Redesigning a minibinder against a phage tail assembly chaperone

The starting design is a 63-residue minibinder that lays its first helix across a mostly helical surface of the target, the phage XkdN-like tail assembly chaperone protein (TAC) from Paenibacillus. All structures and changes in binding described here are computed predictions, not experimental observations.

Target sequence: MASALQALLGASKDIKEEVNMKRLGVKFTIRPLSFEEIKRAGDQATIGDKLDDQLHNAAIIALGCVDPAFNDKSLREHYEATDSADCVIKALMPGEVTRLVGKILALSGYGKEEETIEDVKN

Starting design: QKKRPKYPKGSPERTIYLAHYSLYYNKLRAWKAGELPDEALEEVRRFAEKYGLLEEVEEFLRQ

Backbone model:
Amino acid sequence: MASALQALLGASKDIKEEVNMKRLGVKFTIRPLSFEEIKRAGDQATIGDKLDDQLHNAAIIALGCVDPAFNDKSLREHYEATDSADCVIKALMPGEVTRLVGKILALSGYGKEEETIEDVKN
Amino acid sequence: QKKRPKYPKGSPERTIYLAHYSLYYNKLRAWKAGELPDEALEEVRRFAEKYGLLEEVEEFLRQ
């Protein structure tokens, strides 16, 4: 019986999701982030002992958005961005940022209601 | 009165909490800017209530 084991053996972390960006008239493509990548985004966004939540969201998108790539040289030059996260901040509206971060975290297995309501009974 | 969680530095709980904290705080900003519907504010308030952040949210709203 090759049910759960076969499902796990056949699973791919290379899943991707397209997100329709209404203002831009195009779709962005996102991928899940590993725990280590989410941690790195948080570390990148911590200046001194203070977490910069705007930079944190931007760093998550810079890692999780595969199309467009926010490290693209032409894109960074257009927005006069110092790095990928700065490019995200300069290129996207705040609502677009939060929508993308929410989808990236959900795609990564976080942010689901089950994870935030483990105390809730069936 | 609930308090902010005090997760150990480097713990998985802290890493995930901080990612959600940043998400919901920026969601609050986007809602105030008119870029998200009122459902977004409801989500923010539920997160804030669960994690003892309601006073922080109300302080933001007074600005």
């Amino acid at each position: 019986m090759a049910s759960a084991l076969q499902a796990l053996l056949g699973a791919s972390k290379d899943i991707k999701e397209e997100v329709n960006m209404k203002r831009l008239g195009v779709k962005f493509t996102i991928r899940p982030l590993s725990f280590e990548e989410i941690k790195r985004a948080g570390d990148q966004a911590t200046i001194g002992d203070k977490l910069d939540d705007q930079l944190h969201n931007a760093a998550i998108i810079a890692l999780g958005c595969v199309d467009p790539a926010f490290n693209d040289k032409s894109l960074r030059e257009h927005y006069e961005a110092t790095d990928s996260a700065d490019c995200v901040i300069k290129a996207l509206m705040p609502g677009e940022v939060t929508r993308l971060v929410g989808k990236i975290l959900a795609l990564s297995g976080y942010g689901k209601e089950e994870e935030t309501i483990e105390d809730v009974k069936n | 009165q609930k308090k902010r969680p005090k997760y150990p530095k480097g713990s998985p709980e802290r890493t995930i909490y901080l990612a959600h904290y940043s998400l919901y705080y920026n969601k609050l900003r986007a809602w105030k800017a008119g870029e998200l519907p009122d459902e977004a504010l409801e989500e923010v308030r539920r997160f804030a209530e669960k994690y003892g952040l309601l006073e922080e949210v109300e302080e933001f709203l007074r600005q």

At one end of the helix, binder P12 and T15 rest on target F35, and binder I16, A19 and H20 cover target L105 and Y110. The middle is more polar: binder S22 hydrogen bonds to target H56, while binder Y25, N26 and R29 gather around target D53. Binder L23 and K27 lie against target T98, and E35, in the loop after the helix, reaches target P94. Each mutant is made from the best design so far, called the parent, and compared with it. Replacements are always in the binder.

The first mutant combines T to Y at position 15, H to V at position 20 and A to L at position 30. In the parent, T15 sits against target F35, I38 and K39, H20 leans on target Y110, and A30 grazes target P94. Predicted affinity falls sharply, and the binder has no reliable placement. Tyrosine may be too large for the space at 15, but the three effects cannot be separated.

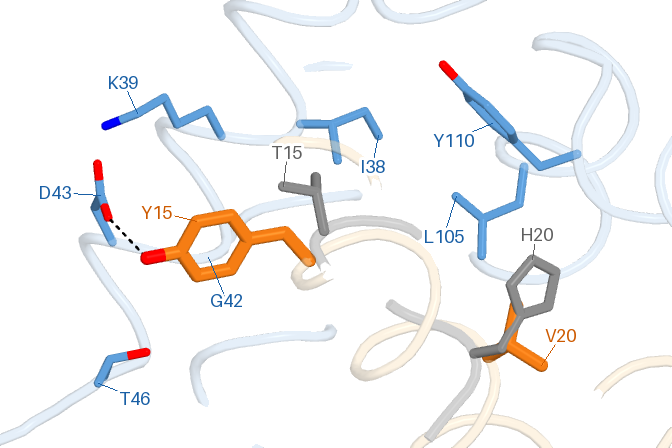
T to Y at position 15 and H to V at position 20 near target I38, K39, L105 and Y110, with old side chains gray, new ones orange and target residues blue. In every panel, a dashed line is a polar contact in that particular model; the description keeps to bonds found in a majority of the models.

Next come S to T at position 22, Y to F at position 25 and E to R at position 35. S22 touches target D53 and hydrogen bonds to H56, Y25 also touches D53, and E35 meets target P94. Together they bring a large fall in predicted affinity, with no dependable model of the complex. Threonine's extra methyl could crowd position 22, though either companion might be responsible.

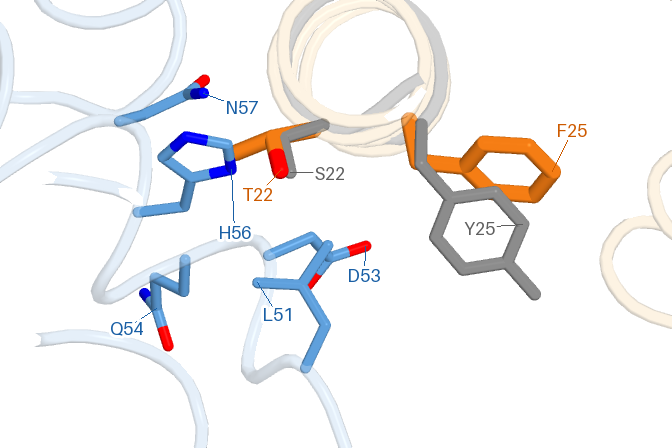
S to T at position 22 and Y to F at position 25, overlaid on the parent near target D53, H56 and N57.

R to Y at position 29 replaces an arginine that forms a salt bridge with target D53. Predicted affinity falls. The binder's position becomes uncertain, plausibly because a neutral ring cannot supply the charge that paired with the aspartate.

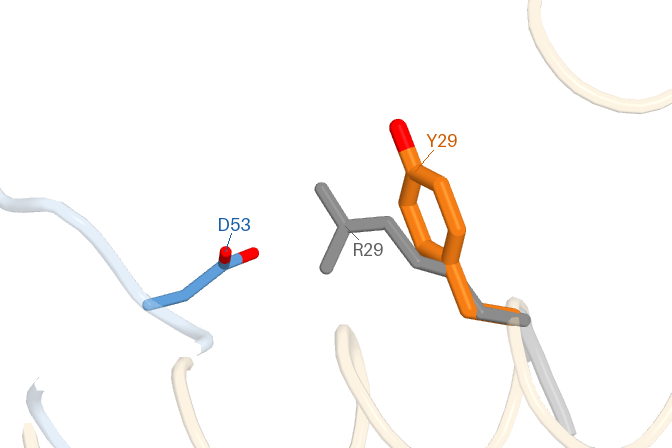
R to Y at position 29, overlaid on the parent beside target D53.

A to E at position 30 changes the alanine that just reaches target P94. The fall in predicted affinity is steep, and no clear binding arrangement emerges. A long, charged side chain probably fits poorly so close to the start of this target helix.

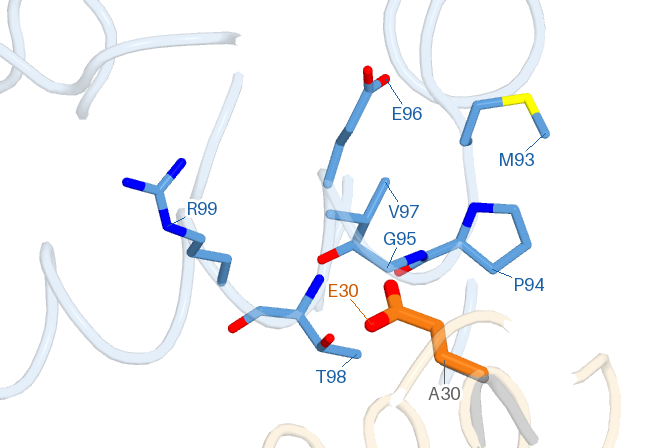
A to E at position 30, overlaid on the parent along target M93 to R99.

R to Q at position 14 alters a first-helix residue that has no consistent contact with the target. Predicted affinity rises, and this mutant becomes the parent. Q14 makes no lasting contact either, and binder L23 loses touch with target G102, so the contacts do not explain the gain.

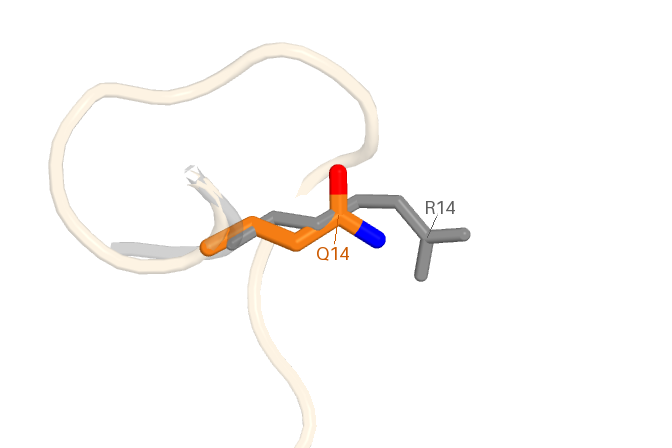
R to Q at position 14, with no target residue near enough to show.

In the second helix, K to R at position 50 exchanges a lysine lying against target E114. Predicted affinity falls a long way, and the binder cannot be placed with confidence. The positive charge is retained, and the parent's contacts offer no clear reason for so large an effect.

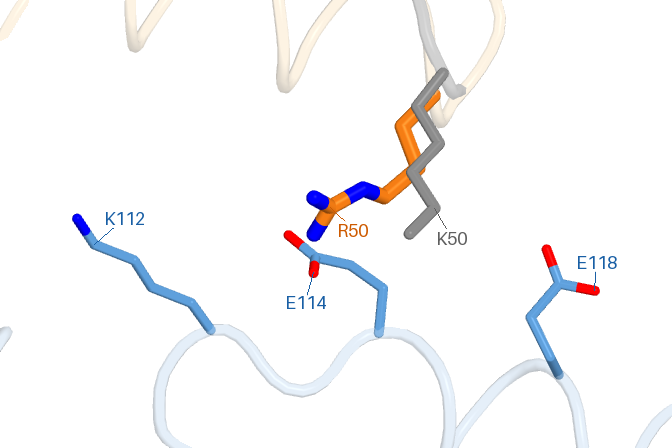
K to R at position 50, overlaid on the parent near target K112, E114 and E118.

A to L at position 30 now appears alone, replacing the alanine that brushes target P94. This time predicted affinity falls and the binder shifts. L30 settles on target T98 and R99, binder N26 trades its packing on target N57 for T98, and binder E35 leaves target P94. The larger side chain seems to find room only by displacing its neighbours.

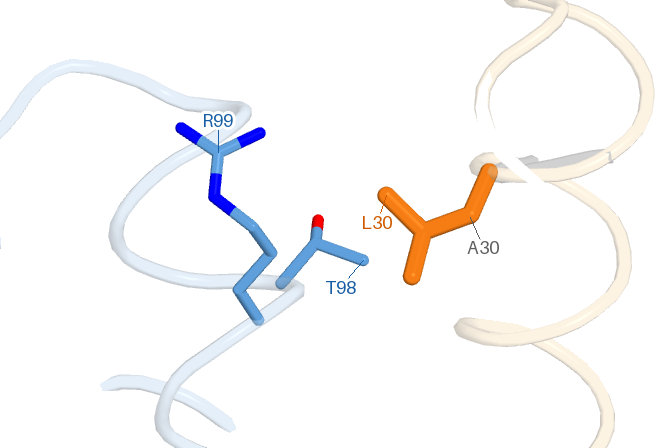
A to L at position 30 near target T98 and R99, with the parent overlaid on the mutant's pose.

E to I at position 35 swaps the loop glutamate resting on target P94 for a branched hydrocarbon. Predicted affinity holds about level, and the parent is kept. I35 still touches P94, binder S22 gains a hydrogen bond to target D53, and binder N26 stops packing on target N57. The charge at 35 therefore appears dispensable in this parent.

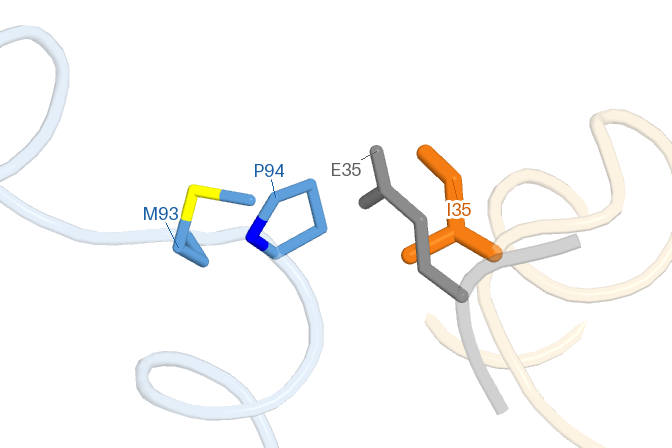
E to I at position 35 beside target M93 and P94.

T to S at position 15 removes a methyl group from the residue nestled among target F35, I38 and K39. A large fall in predicted affinity follows, leaving the complex poorly defined. That methyl probably fills hydrophobic space that serine leaves empty.

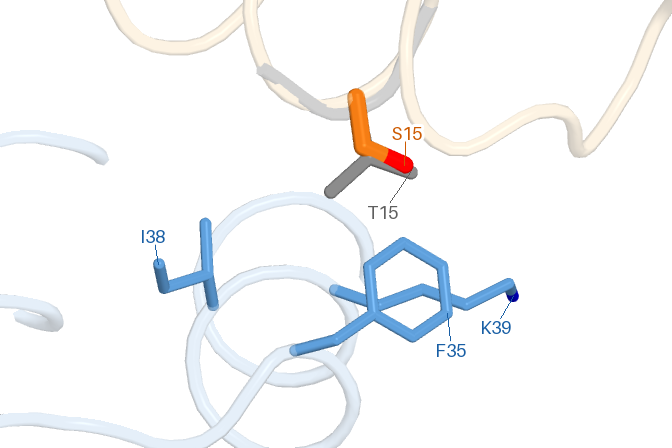
T to S at position 15, overlaid on the parent against target F35, I38 and K39.

A to E at position 30 returns in the parent carrying Q14, where the alanine still skims target P94. Again predicted affinity falls steeply, with no trustworthy placement. Since leucine also loses ground here, size is the likely shared problem, and charge may add to it.

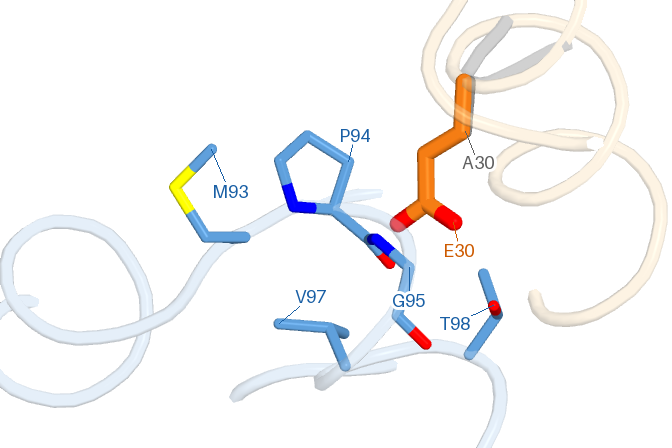
A to E at position 30, overlaid on the parent near target P94, G95 and T98.

L to G at position 23 strips away a side chain that lies on target T98 and V101. Predicted affinity falls heavily, and the model finds no convincing fit. Glycine gives up hydrophobic packing and tends to loosen helices, and both effects may contribute.

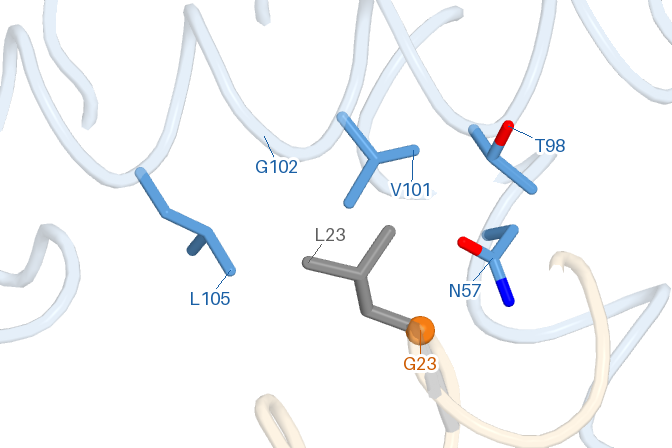
L to G at position 23, overlaid on the parent near target T98, V101 and L105.

L to H at position 36 changes a loop leucine seated against target G95. The result is a steep fall in predicted affinity and an unresolved binding position. Glycine leaves the target backbone exposed, and leucine may cover it better than a polar, rigid ring can.

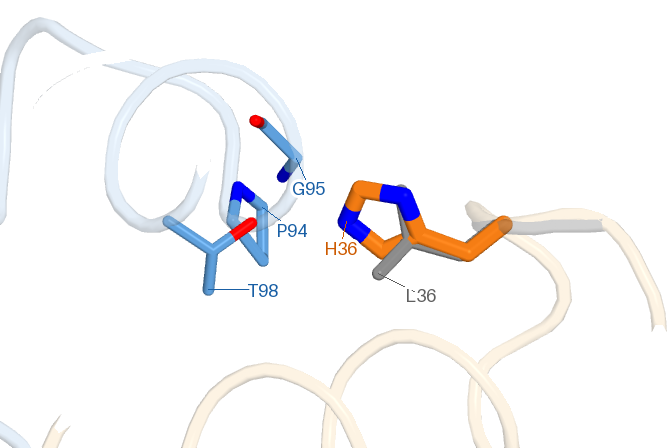
L to H at position 36, overlaid on the parent near target P94, G95 and T98.

S to Q at position 22 lengthens a residue that touches target D53 and hydrogen bonds to target H56 and, through its backbone, to N57. Predicted affinity falls far below the parent's, with no reliable structure for the pair. The earlier mutant containing threonine here also fares badly, consistent with a site that has room for little more than serine.

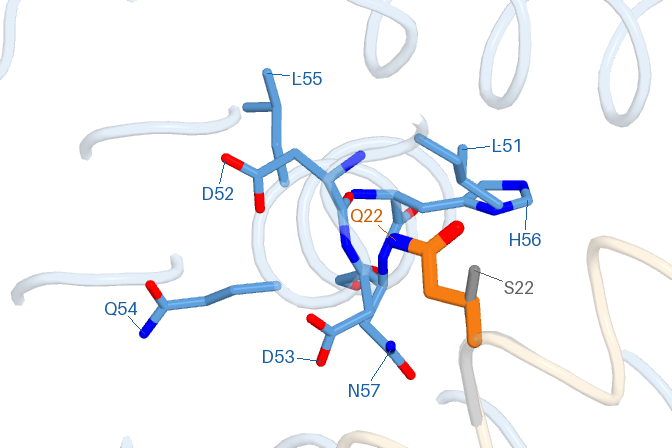
S to Q at position 22, overlaid on the parent among target D53, H56 and N57.

Another mutant joins T to V at position 15, H to M at position 20 and K to R at position 50. T15 contacts target F35, I38 and K39, H20 lies on target L105 and Y110 and hydrogen bonds to the Y110 backbone, and K50 meets target E114. Predicted affinity rises, and all three pass into the new parent.

V15 and M20 keep the same packing partners, although the histidine's hydrogen bond is gone, and R50 has no persistent contact. Binder L23 regains target G102, and binder E35 hydrogen bonds to the backbone of target G95. Because R50 alone was harmful, a better hydrophobic match at 15 or 20 is a reasonable inference, but neither replacement is tested separately.

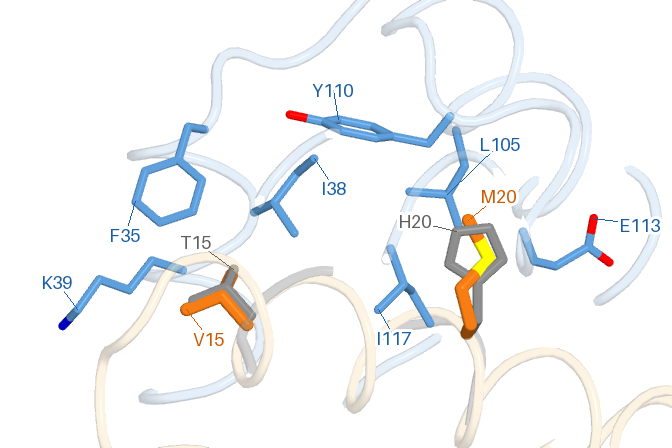
T to V at position 15 and H to M at position 20 near target F35, I38, L105 and Y110.

K to V at position 9 replaces a loop lysine in only glancing contact with target D49. Predicted affinity falls sharply, and the binder's placement is in doubt. So light a contact hardly explains this, though longer-range charge attraction or the shape of the loop could matter.

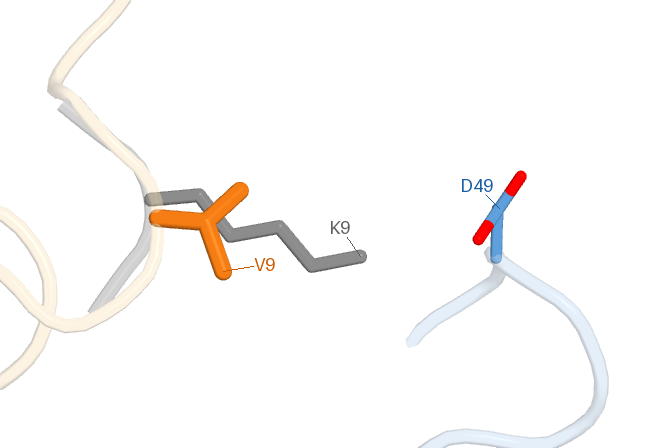
K to V at position 9, overlaid on the parent near target D49.

I to M at position 16, L to I at position 23 and Y to A at position 51 arrive together. I16 presses on target I38 and Y110, L23 on target T98, V101 and G102, and Y51 has no regular target partner. There is a large fall in predicted affinity and no well-defined complex. Reshaping two packed side chains may spoil their fit, or losing the tyrosine may weaken the binder's own fold.

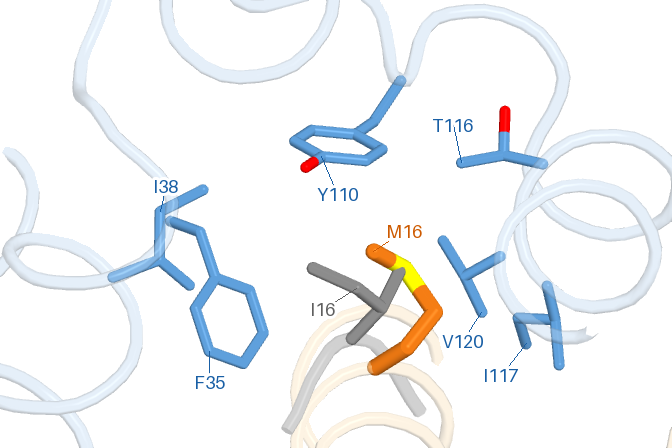
I to M at position 16, overlaid on the parent near target F35, I38 and Y110.

P to K at position 12 changes the proline that rests on target F35 at the start of the first helix. With it predicted affinity rises, and K12 is carried forward. The lysine keeps F35 and also reaches target V120, suggesting that its long hydrocarbon stem bridges the two nonpolar side chains.

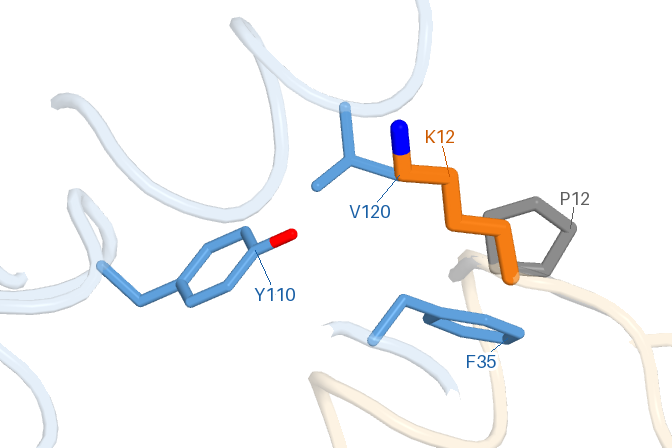
P to K at position 12 near target F35, Y110 and V120.

Y to M at position 25 replaces the ring lying against target D53. Predicted affinity rises, making this mutant the parent. M25 still touches D53, and binder Y21 now meets target L51. Binder N26 gives up its hydrogen bonds to D53, bonding instead to the backbone of target P94 and packing on V97. The slimmer, flexible methionine may let these neighbours settle more favorably.

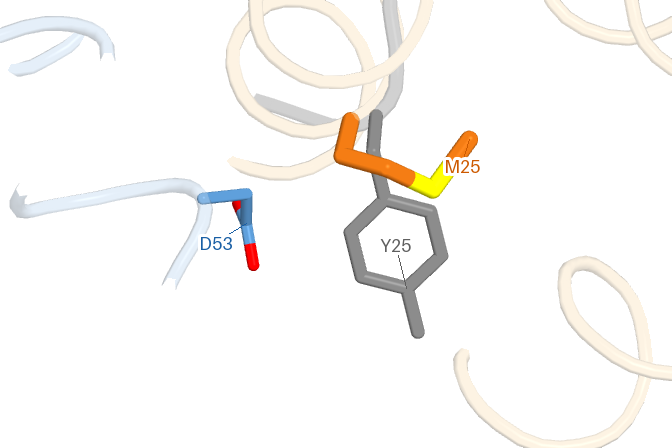
Y to M at position 25 beside target D53.

R to E at position 50 reverses the charge of a residue that, in this parent, lies against target E114. Predicted affinity falls, so R50 stays. E50 still touches E114, but binder Y21 and M25 lose target L51 and D53, and binder N26 loses its bond to target P94. Repulsion between the glutamates is plausible, although charge cannot explain the earlier difference between lysine and arginine.

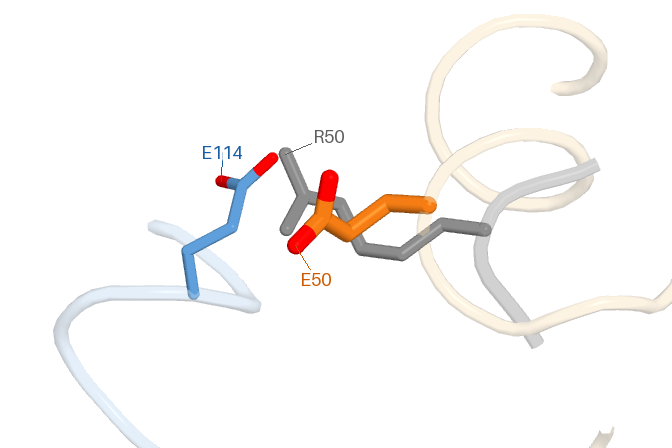
R to E at position 50 beside target E114.

The best design overall carries Q14, V15, M20, R50, K12 and M25. Its predicted affinity is far above that of the start, and its interface is modelled with confidence.

Final design: QKKRPKYPKGSKEQVIYLAMYSLYMNKLRAWKAGELPDEALEEVRRFAERYGLLEEVEEFLRQ

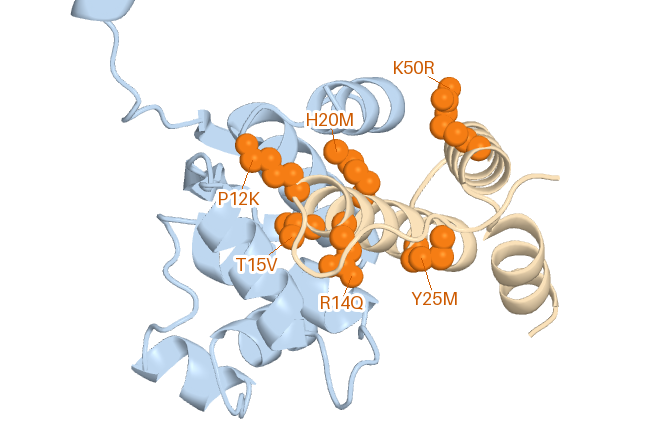
The whole final complex, with the target pale blue, the binder pale orange and side chains that differ from the start as orange spheres.

Against this target, the predictions favor a helix with a closely fitted nonpolar face. Binder V15, I16, A19 and M20 cover target F35, I38, L105 and Y110, while L23 lies on target T98, V101 and G102. Position 15 appears to need a compact, branched side chain, and position 12 benefits from one long enough to span target F35 and V120. In the polar middle, the favored set is a small serine at 22 for target H56, a flexible methionine at 25, and a positive arginine at 29 for target D53, with N26 hydrogen bonding to target P94 and T98. Near target P94 and G95, position 30 does best as alanine and 36 as leucine, while 35 accepts glutamate or isoleucine.

The predictions argue against enlarging binder positions 22 or 30, trimming 15 or 23, putting a polar ring at 36, or trading away the basic residues at 9 and 29. Position 50, beside target E114, disfavors an acid, and arginine there loses ground alone yet is accepted in combination, so even a conservative replacement has to be judged alongside the rest of the design.